# Editing a two-helix minibinder against UPF0237 protein ENN33_10635

The starting design is a 66-residue minibinder that lays two helices across the β-strands of its target, UPF0237 protein ENN33_10635 from Ignavibacteria (possibly one domain of it).

Target: MEKFPADDSTPASNELAEGRVIITSFGLNEPGIVAAITKSLSEAKCDIQDISQKLMEEFFTMIMIVDITNSPKDFKELQQELKEVAEKLNIKIYLQHEDVFRMMHRL

Starting binder: SEDDEIKKEIEILKRMAEKVSRKLEEYLNSGGGRSDSSDWIWILHLIIILIIVEREIEELEEELNN

Predicted complex (target, then binder):
């Protein structure tokens, strides 16, 4: 978790300097949720750096830390693809850029 | 019917918000003084889920009132 001083040279192309995203997934638990999400990320050449999940009775929650730096798809494209996966699975999937963590660490 | 599906989703989301809130209280009350970064990440994760769920409930309730 050492990437915070990433950066400021913002490129004009919507690419963020260090392409790490946090993926939050939740909803009713069903088989195959993790497989579908990881398949979509693998096809987009994303590097999954951490997966953690909790089951809370019938509910599934998962947080993933994913590096999208080498993906041919940008944040918005990944967001749309995961939205389609979420609709098929009847769950919620949200992406937040690493900047959310940086803002929350600033006390 | 569409209203019935919206009401079912609201009920599911409210049950999830209750369980997430309870889990969050457990983390906060146990004194995350053992503080490794796993607890902090899960606290953040649960807060994010709760914010999203509460916003979704509010939007769905507005849809029912139309």
């Amino acid at each position: 978790m050492e990437k915070f001083p990433a950066d400021d040279s913002t490129p004009a192309s919507n690419e963020l300097a260090e392409g790490r995203v946090i993926i939050t997934s939740f909803g009713l638990n069903e088989p195959g949720i993790v497989a579908a999400i990881t398949k979509s990320l693998s096809e987009a050449k994303c590097d999954i750096q951490d997966i953690s999940q909790k089951l809370m009775e019938e509910f599934f929650t998962m947080i993933m830390i994913v590096d999208i730096t080498n993906s041919p798809k940008d944040f918005k494209e990944l967001q749309q693809e995961l939205k389609e996966v979420a609709e098929k699975l009847n769950i919620k999937i949200y992406l937040q850029h690493e900047d959310v963590f940086r803002m929350m660490h600033r006390l | 019917s569409e209203d019935d599906e919206i009401k079912k989703e609201i009920e599911i989301l409210k049950r999830m918000a209750e369980k997430v809130s309870r889990k969050l209280e457990e983390y906060l009350n146990s004194g995350g003084g053992r503080s490794d970064s796993s607890d902090w990440i899960w606290i953040l994760h649960l807060i994010i889920i709760l914010i999203i769920v509460e916003r979704e409930i509010e939007e769905l309730e507005e849809e029912l009132n139309n």

On helix 1, binder I12 and M16 rest against target F59. On helix 2, binder I49, I52 and V53 gather around target F26, while H45 lies over target T24 and I63. Binder E9 and E56 both form salt bridges with target K92.

All structures and outcomes here come from computation, not experiment. Each step edits the binder and is compared with the reference, the best design so far.

## The strands around target F26

In step 1, the predicted affinity conferred by Y27Q/I48L about equals that of the reference. Glutamine on helix 1 gives up the tyrosine's packing and hydrogen bond with target K54, while leucine on helix 2 settles against target Q96, which isoleucine only grazed. These effects may cancel, or both may be minor. Neither edit is kept.

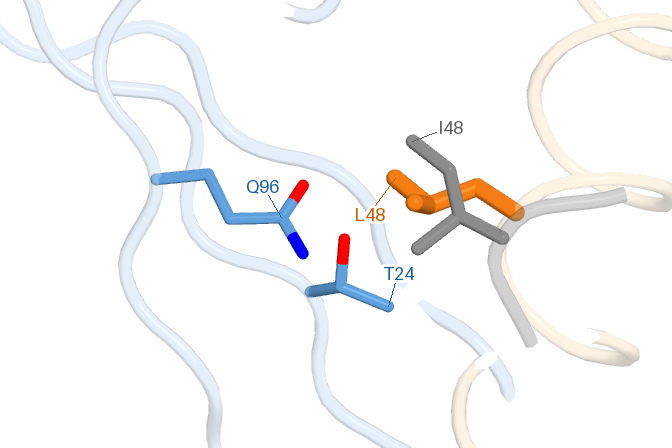
I48L beside target T24 and Q96, with the old side chain gray, the new one orange and target residues blue. Each close-up shows one of several predicted models, with close polar atoms joined by dashes; the discussion ignores those that don't recur across predictions.

Carrying I49F/V53K, the binder in step 2 is expected to attach less firmly. Both original residues touch target F26, and I49 also reaches target T24 and T61. The variant has no reliable pose, so crowding by the ring and a charge beside F26 are only possible explanations. The pair is dropped.

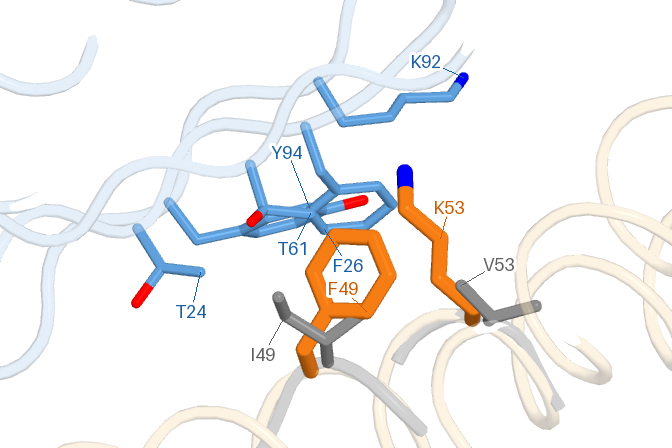
I49F/V53K laid onto the earlier pose, with target T24, F26, T61, K92 and Y94.

In step 3, the I52F variant's computed affinity rises above the reference. Isoleucine on helix 2 touches target F26 and Y94; phenylalanine keeps both and extends to T24, Q96 and F101. A broad ring seems to fill this aromatic patch better. Nearby, binder H45 takes over from W42 in hydrogen bonding to target S52. This becomes the reference.

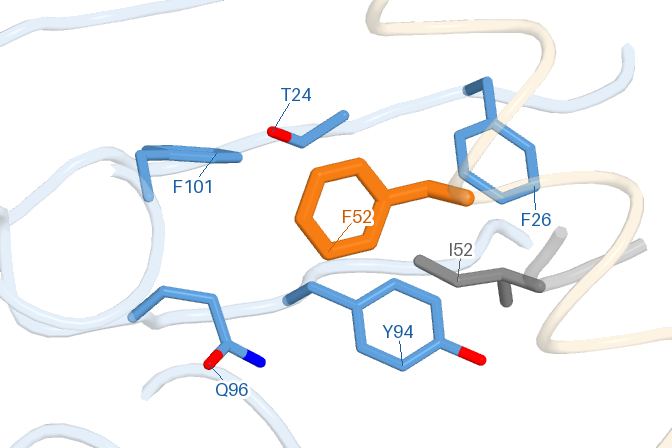
I52F among target T24, F26, Y94, Q96 and F101.

In step 4, the modelled affinity conferred by E9T/L13R trails the reference by far. On helix 1, binder E9 pairs with target K92 and L13 leans on target F26. Arginine would bring a charge to that nonpolar contact, but with no trustworthy pose, the cause is uncertain. Both edits are discarded.

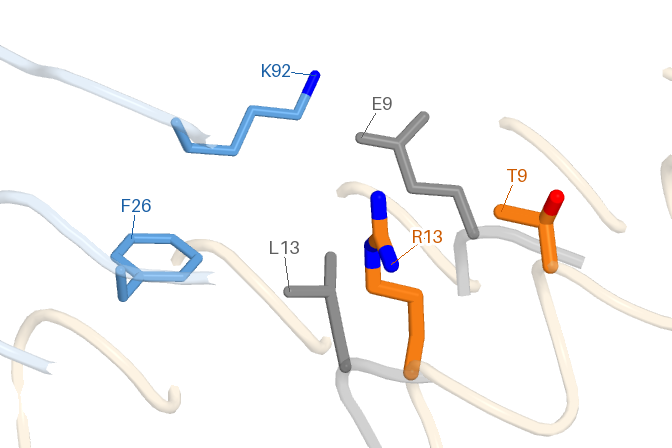
E9T/L13R with target F26 and K92.

With I49V, the binder in step 5 is predicted to hold on less firmly. In the reference, isoleucine touches target T61 and I63; valine, one carbon shorter, reaches only T61. Binder L13 also leaves target F26, and binder K23 ends up near the like charge of target K54. Looser packing plausibly explains the loss, and the reference stands.

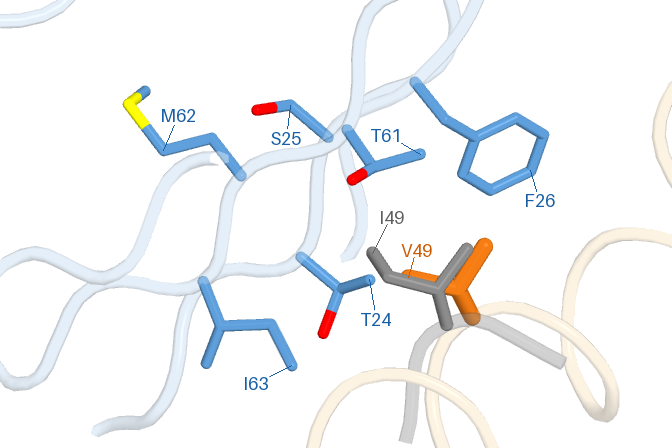
I49V near target T24, F26, T61 and I63.

In step 6, the E9M/F52L variant's affinity probably sinks below the reference. Methionine cannot form the salt bridge to target K92. Leucine still meets target T24, F26 and Y94, but falls short of Q96 and F101. That fits a preference for the ring, although the edits are not separated. Neither stays.

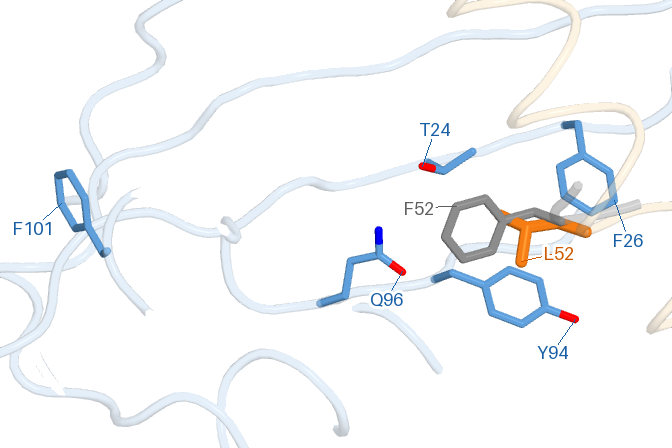
F52L among target T24, F26, Y94, Q96 and F101.

## Polar contacts and the helix 1 face

In step 7, the predicted affinity conferred by E9K/K19R/H45N/E56M trails that of the reference. K9 and M56 on the binder forfeit both salt bridges to target K92, and M56 also loses a hydrogen bond to target Y94. Binder R19 preserves the salt bridge to target E57. Histidine 45 hydrogen bonds to target S52 and T61 and packs broadly along those strands, whereas asparagine bonds to T24 and covers less. Several losses could contribute, and the set is dropped.

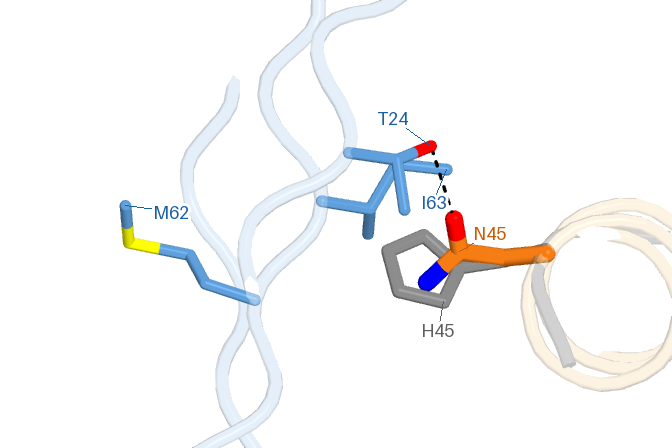
H45N with target T24, M62 and I63, the old binder laid onto the new pose.

Carrying E9T/E59D, the binder in step 8 should attach about as firmly, by prediction. Threonine loses target K92, and aspartate loses the glutamate's faint contact with target Y94. The salt bridge from binder E9 therefore looks dispensable, making L13R the likelier culprit in step 4. The reference is unchanged.

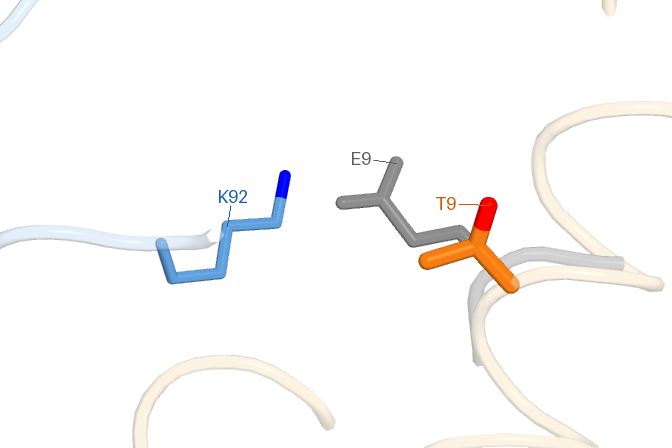
E9T beside target K92.

In step 9, the M16N variant's computed affinity falls far below the reference. The helix 1 methionine lies against target F26, G27 and F59, and the variant yields no dependable pose. A short polar amide is presumably a poor substitute for a flexible, greasy chain between aromatic rings. M16 stays.

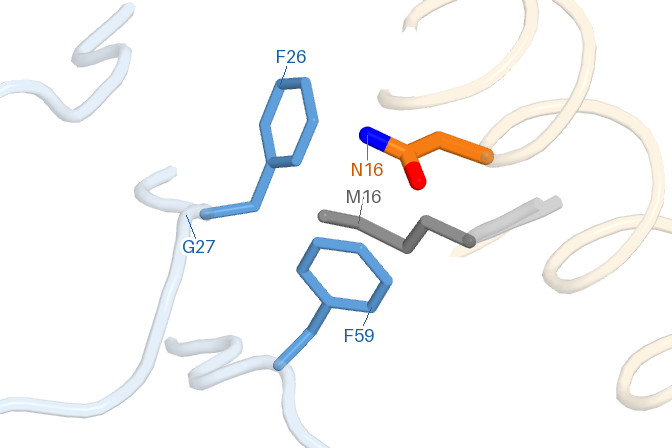
M16N with target F26, G27 and F59.

In step 10, the expected affinity conferred by E9Y/H45N is lower than the reference's. Tyrosine finds no lasting partner in place of target K92. Asparagine again swaps the histidine's hydrogen bonds for one to target T24, and the pose shifts. Since E9 appeared replaceable in step 8, losing H45 is the more likely cause. Neither edit is retained.

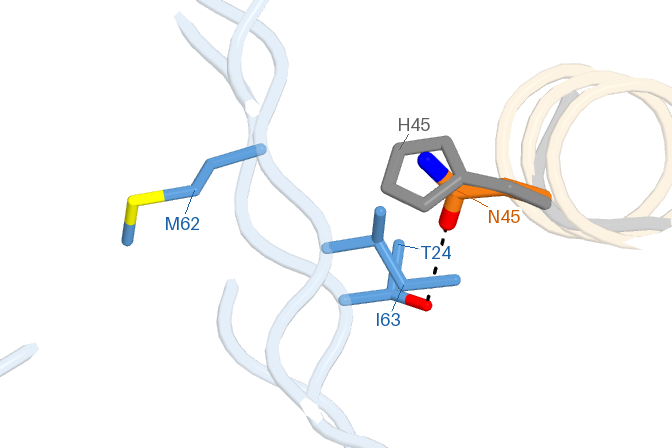
H45N near target T24, M62 and I63, with the old binder placed on the new pose.

## The edge near target S52 and the loop near F59

With I41F/E59A, the binder in step 11 is predicted to attach more firmly. Isoleucine 41 on helix 2 has no persistent target contact, but phenylalanine reaches target S52. Alanine gives up only a glancing touch on target Y94. The added ring surface is a plausible reason, though it is not tested alone. Both edits enter the reference.

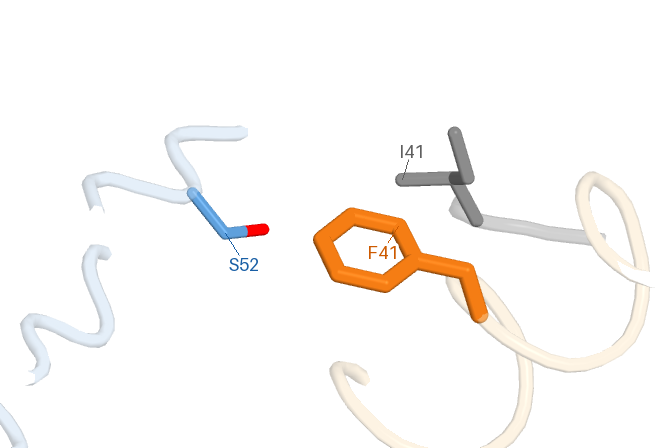
I41F against target S52.

In step 12, the M16P/I49L variant's affinity probably drops far below the reference. Proline replaces the methionine touching target F26, G27 and F59, and tends to break helices. Leucine changes the branching of the side chain over target T61 and I63. No credible pose emerges to separate their effects, and both are discarded.

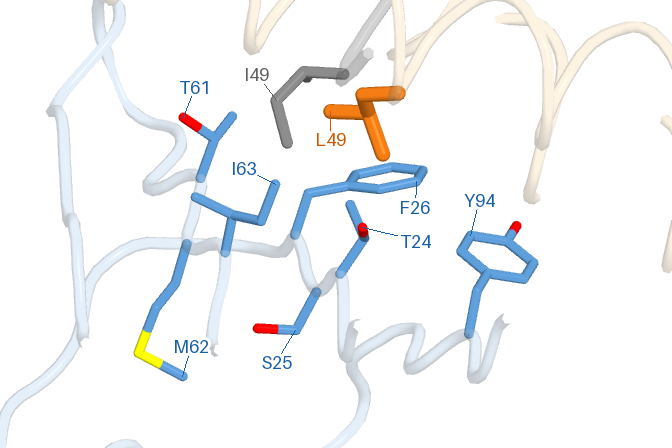
I49L near target T24, F26, T61 and I63.

In step 13, the modelled affinity conferred by K19I/I48L exceeds that of the reference. Isoleucine on helix 1 loses the lysine's salt bridge to target E57, but still touches E57 and F59 and adds M56, a patch that may suit a nonpolar residue. Binder R15 picks up the bridge to E57. Binder L48 touches target I63 as I48 did, while binder F41 spreads onto target D50 and I51. The pair is carried forward together.

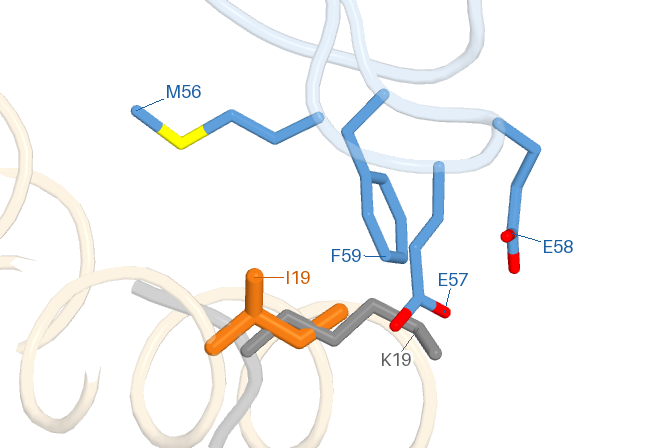
K19I beside target M56, E57, E58 and F59.

## Along helix 2

Carrying E9D/E18A/L46N/V53A, the binder in step 14 is expected to attach less firmly. Aspartate loses the bridge to target K92, and position 18 has no steady contact either way. Binder N46 skims target M56 as leucine did, and A53 still touches target F26. These contacts do not clearly explain the decline. The set is dropped.

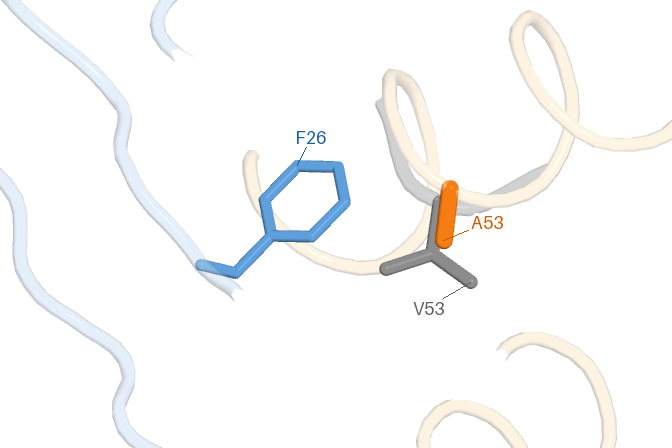
V53A beside target F26.

In step 15, the F52L/E56Q variant's predicted affinity sinks far below the reference. Leucine again loses target Q96. Glutamine still rests on target K92 but loses the salt bridge and the hydrogen bond to target Y94. Weakening neighboring anchors together may explain the size of the drop. Binder F52 and E56 stay.

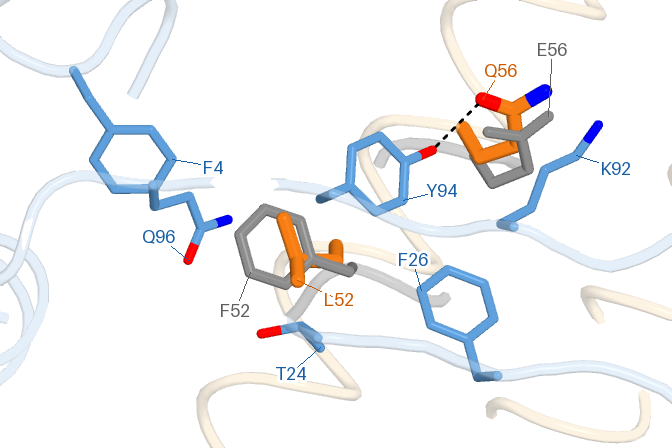
F52L/E56Q with target T24, F26, K92, Y94 and Q96.

In step 16, the computed affinity conferred by S38R/W42Y/I49V/V53A exceeds that of the reference. Arginine brushes target D50, where serine had no steady partner. Tyrosine keeps the tryptophan's contact with target K54 but loses M56. Binder V49 and A53 retain their predecessors' partners around target F26. The contacts leave the gain largely unexplained. I49V lost ground alone and V53A appeared in a losing set, so context probably matters. All four are kept.

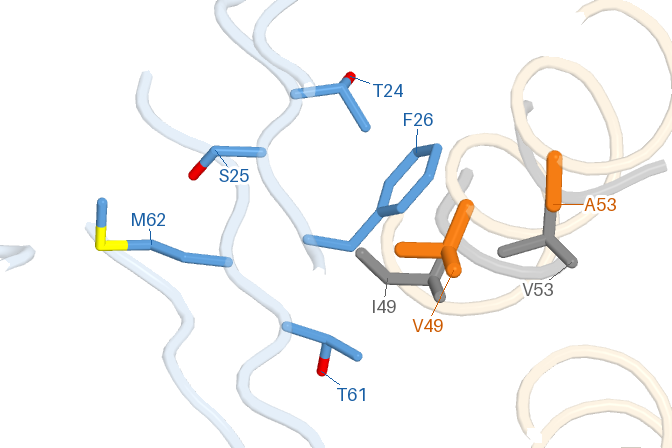
I49V/V53A near target T24, F26 and T61.

## What this target wants

The best design comes from step 16 and carries K19I/S38R/I41F/W42Y/I48L/I49V/I52F/V53A/E59A. It is predicted to bind far better than the start, with a confidently modelled interface.

Final binder: SEDDEIKKEIEILKRMAEIVSRKLEEYLNSGGGRSDSRDWFYILHLILVLIFAEREIEALEEELNN

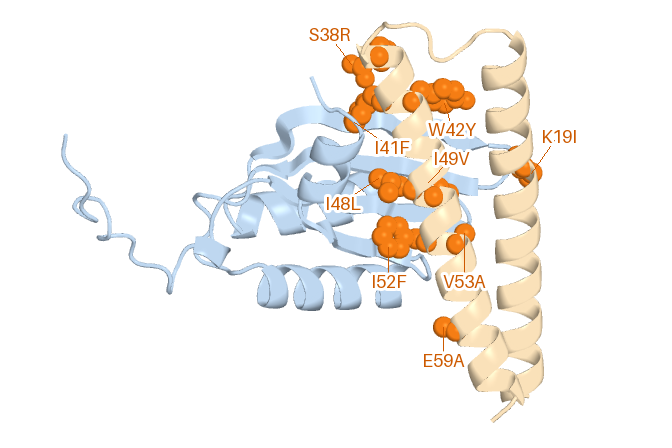
The final complex, with the target pale blue, the binder pale orange and side chains that differ from the start as orange spheres.

The predictions favor nonpolar coverage of target F26 and F59. The clearest evidence is for phenylalanine at binder position 52, among target F26, Y94 and Q96, and methionine at 16, between target F26 and F59. Binder L13 and compact aliphatic residues at 49 and 53 complete that surface. Binder F41 over target D50 to S52, and I19 against target F59, are favored too, though each arrived with another edit.

Among the binder's polar residues, the predictions favor H45, hydrogen bonded to target S52 and T61, and E56, paired with target K92 and Y94, although neither was changed alone. The salt bridges from binder positions 9 and 19 appear optional.

The models argue against shrinking binder F52 or H45, placing asparagine or proline at 16, and bringing positive charges beside target F26. Trimming position 49 is favored only alongside other helix 2 edits, so it needs judging with its neighbors.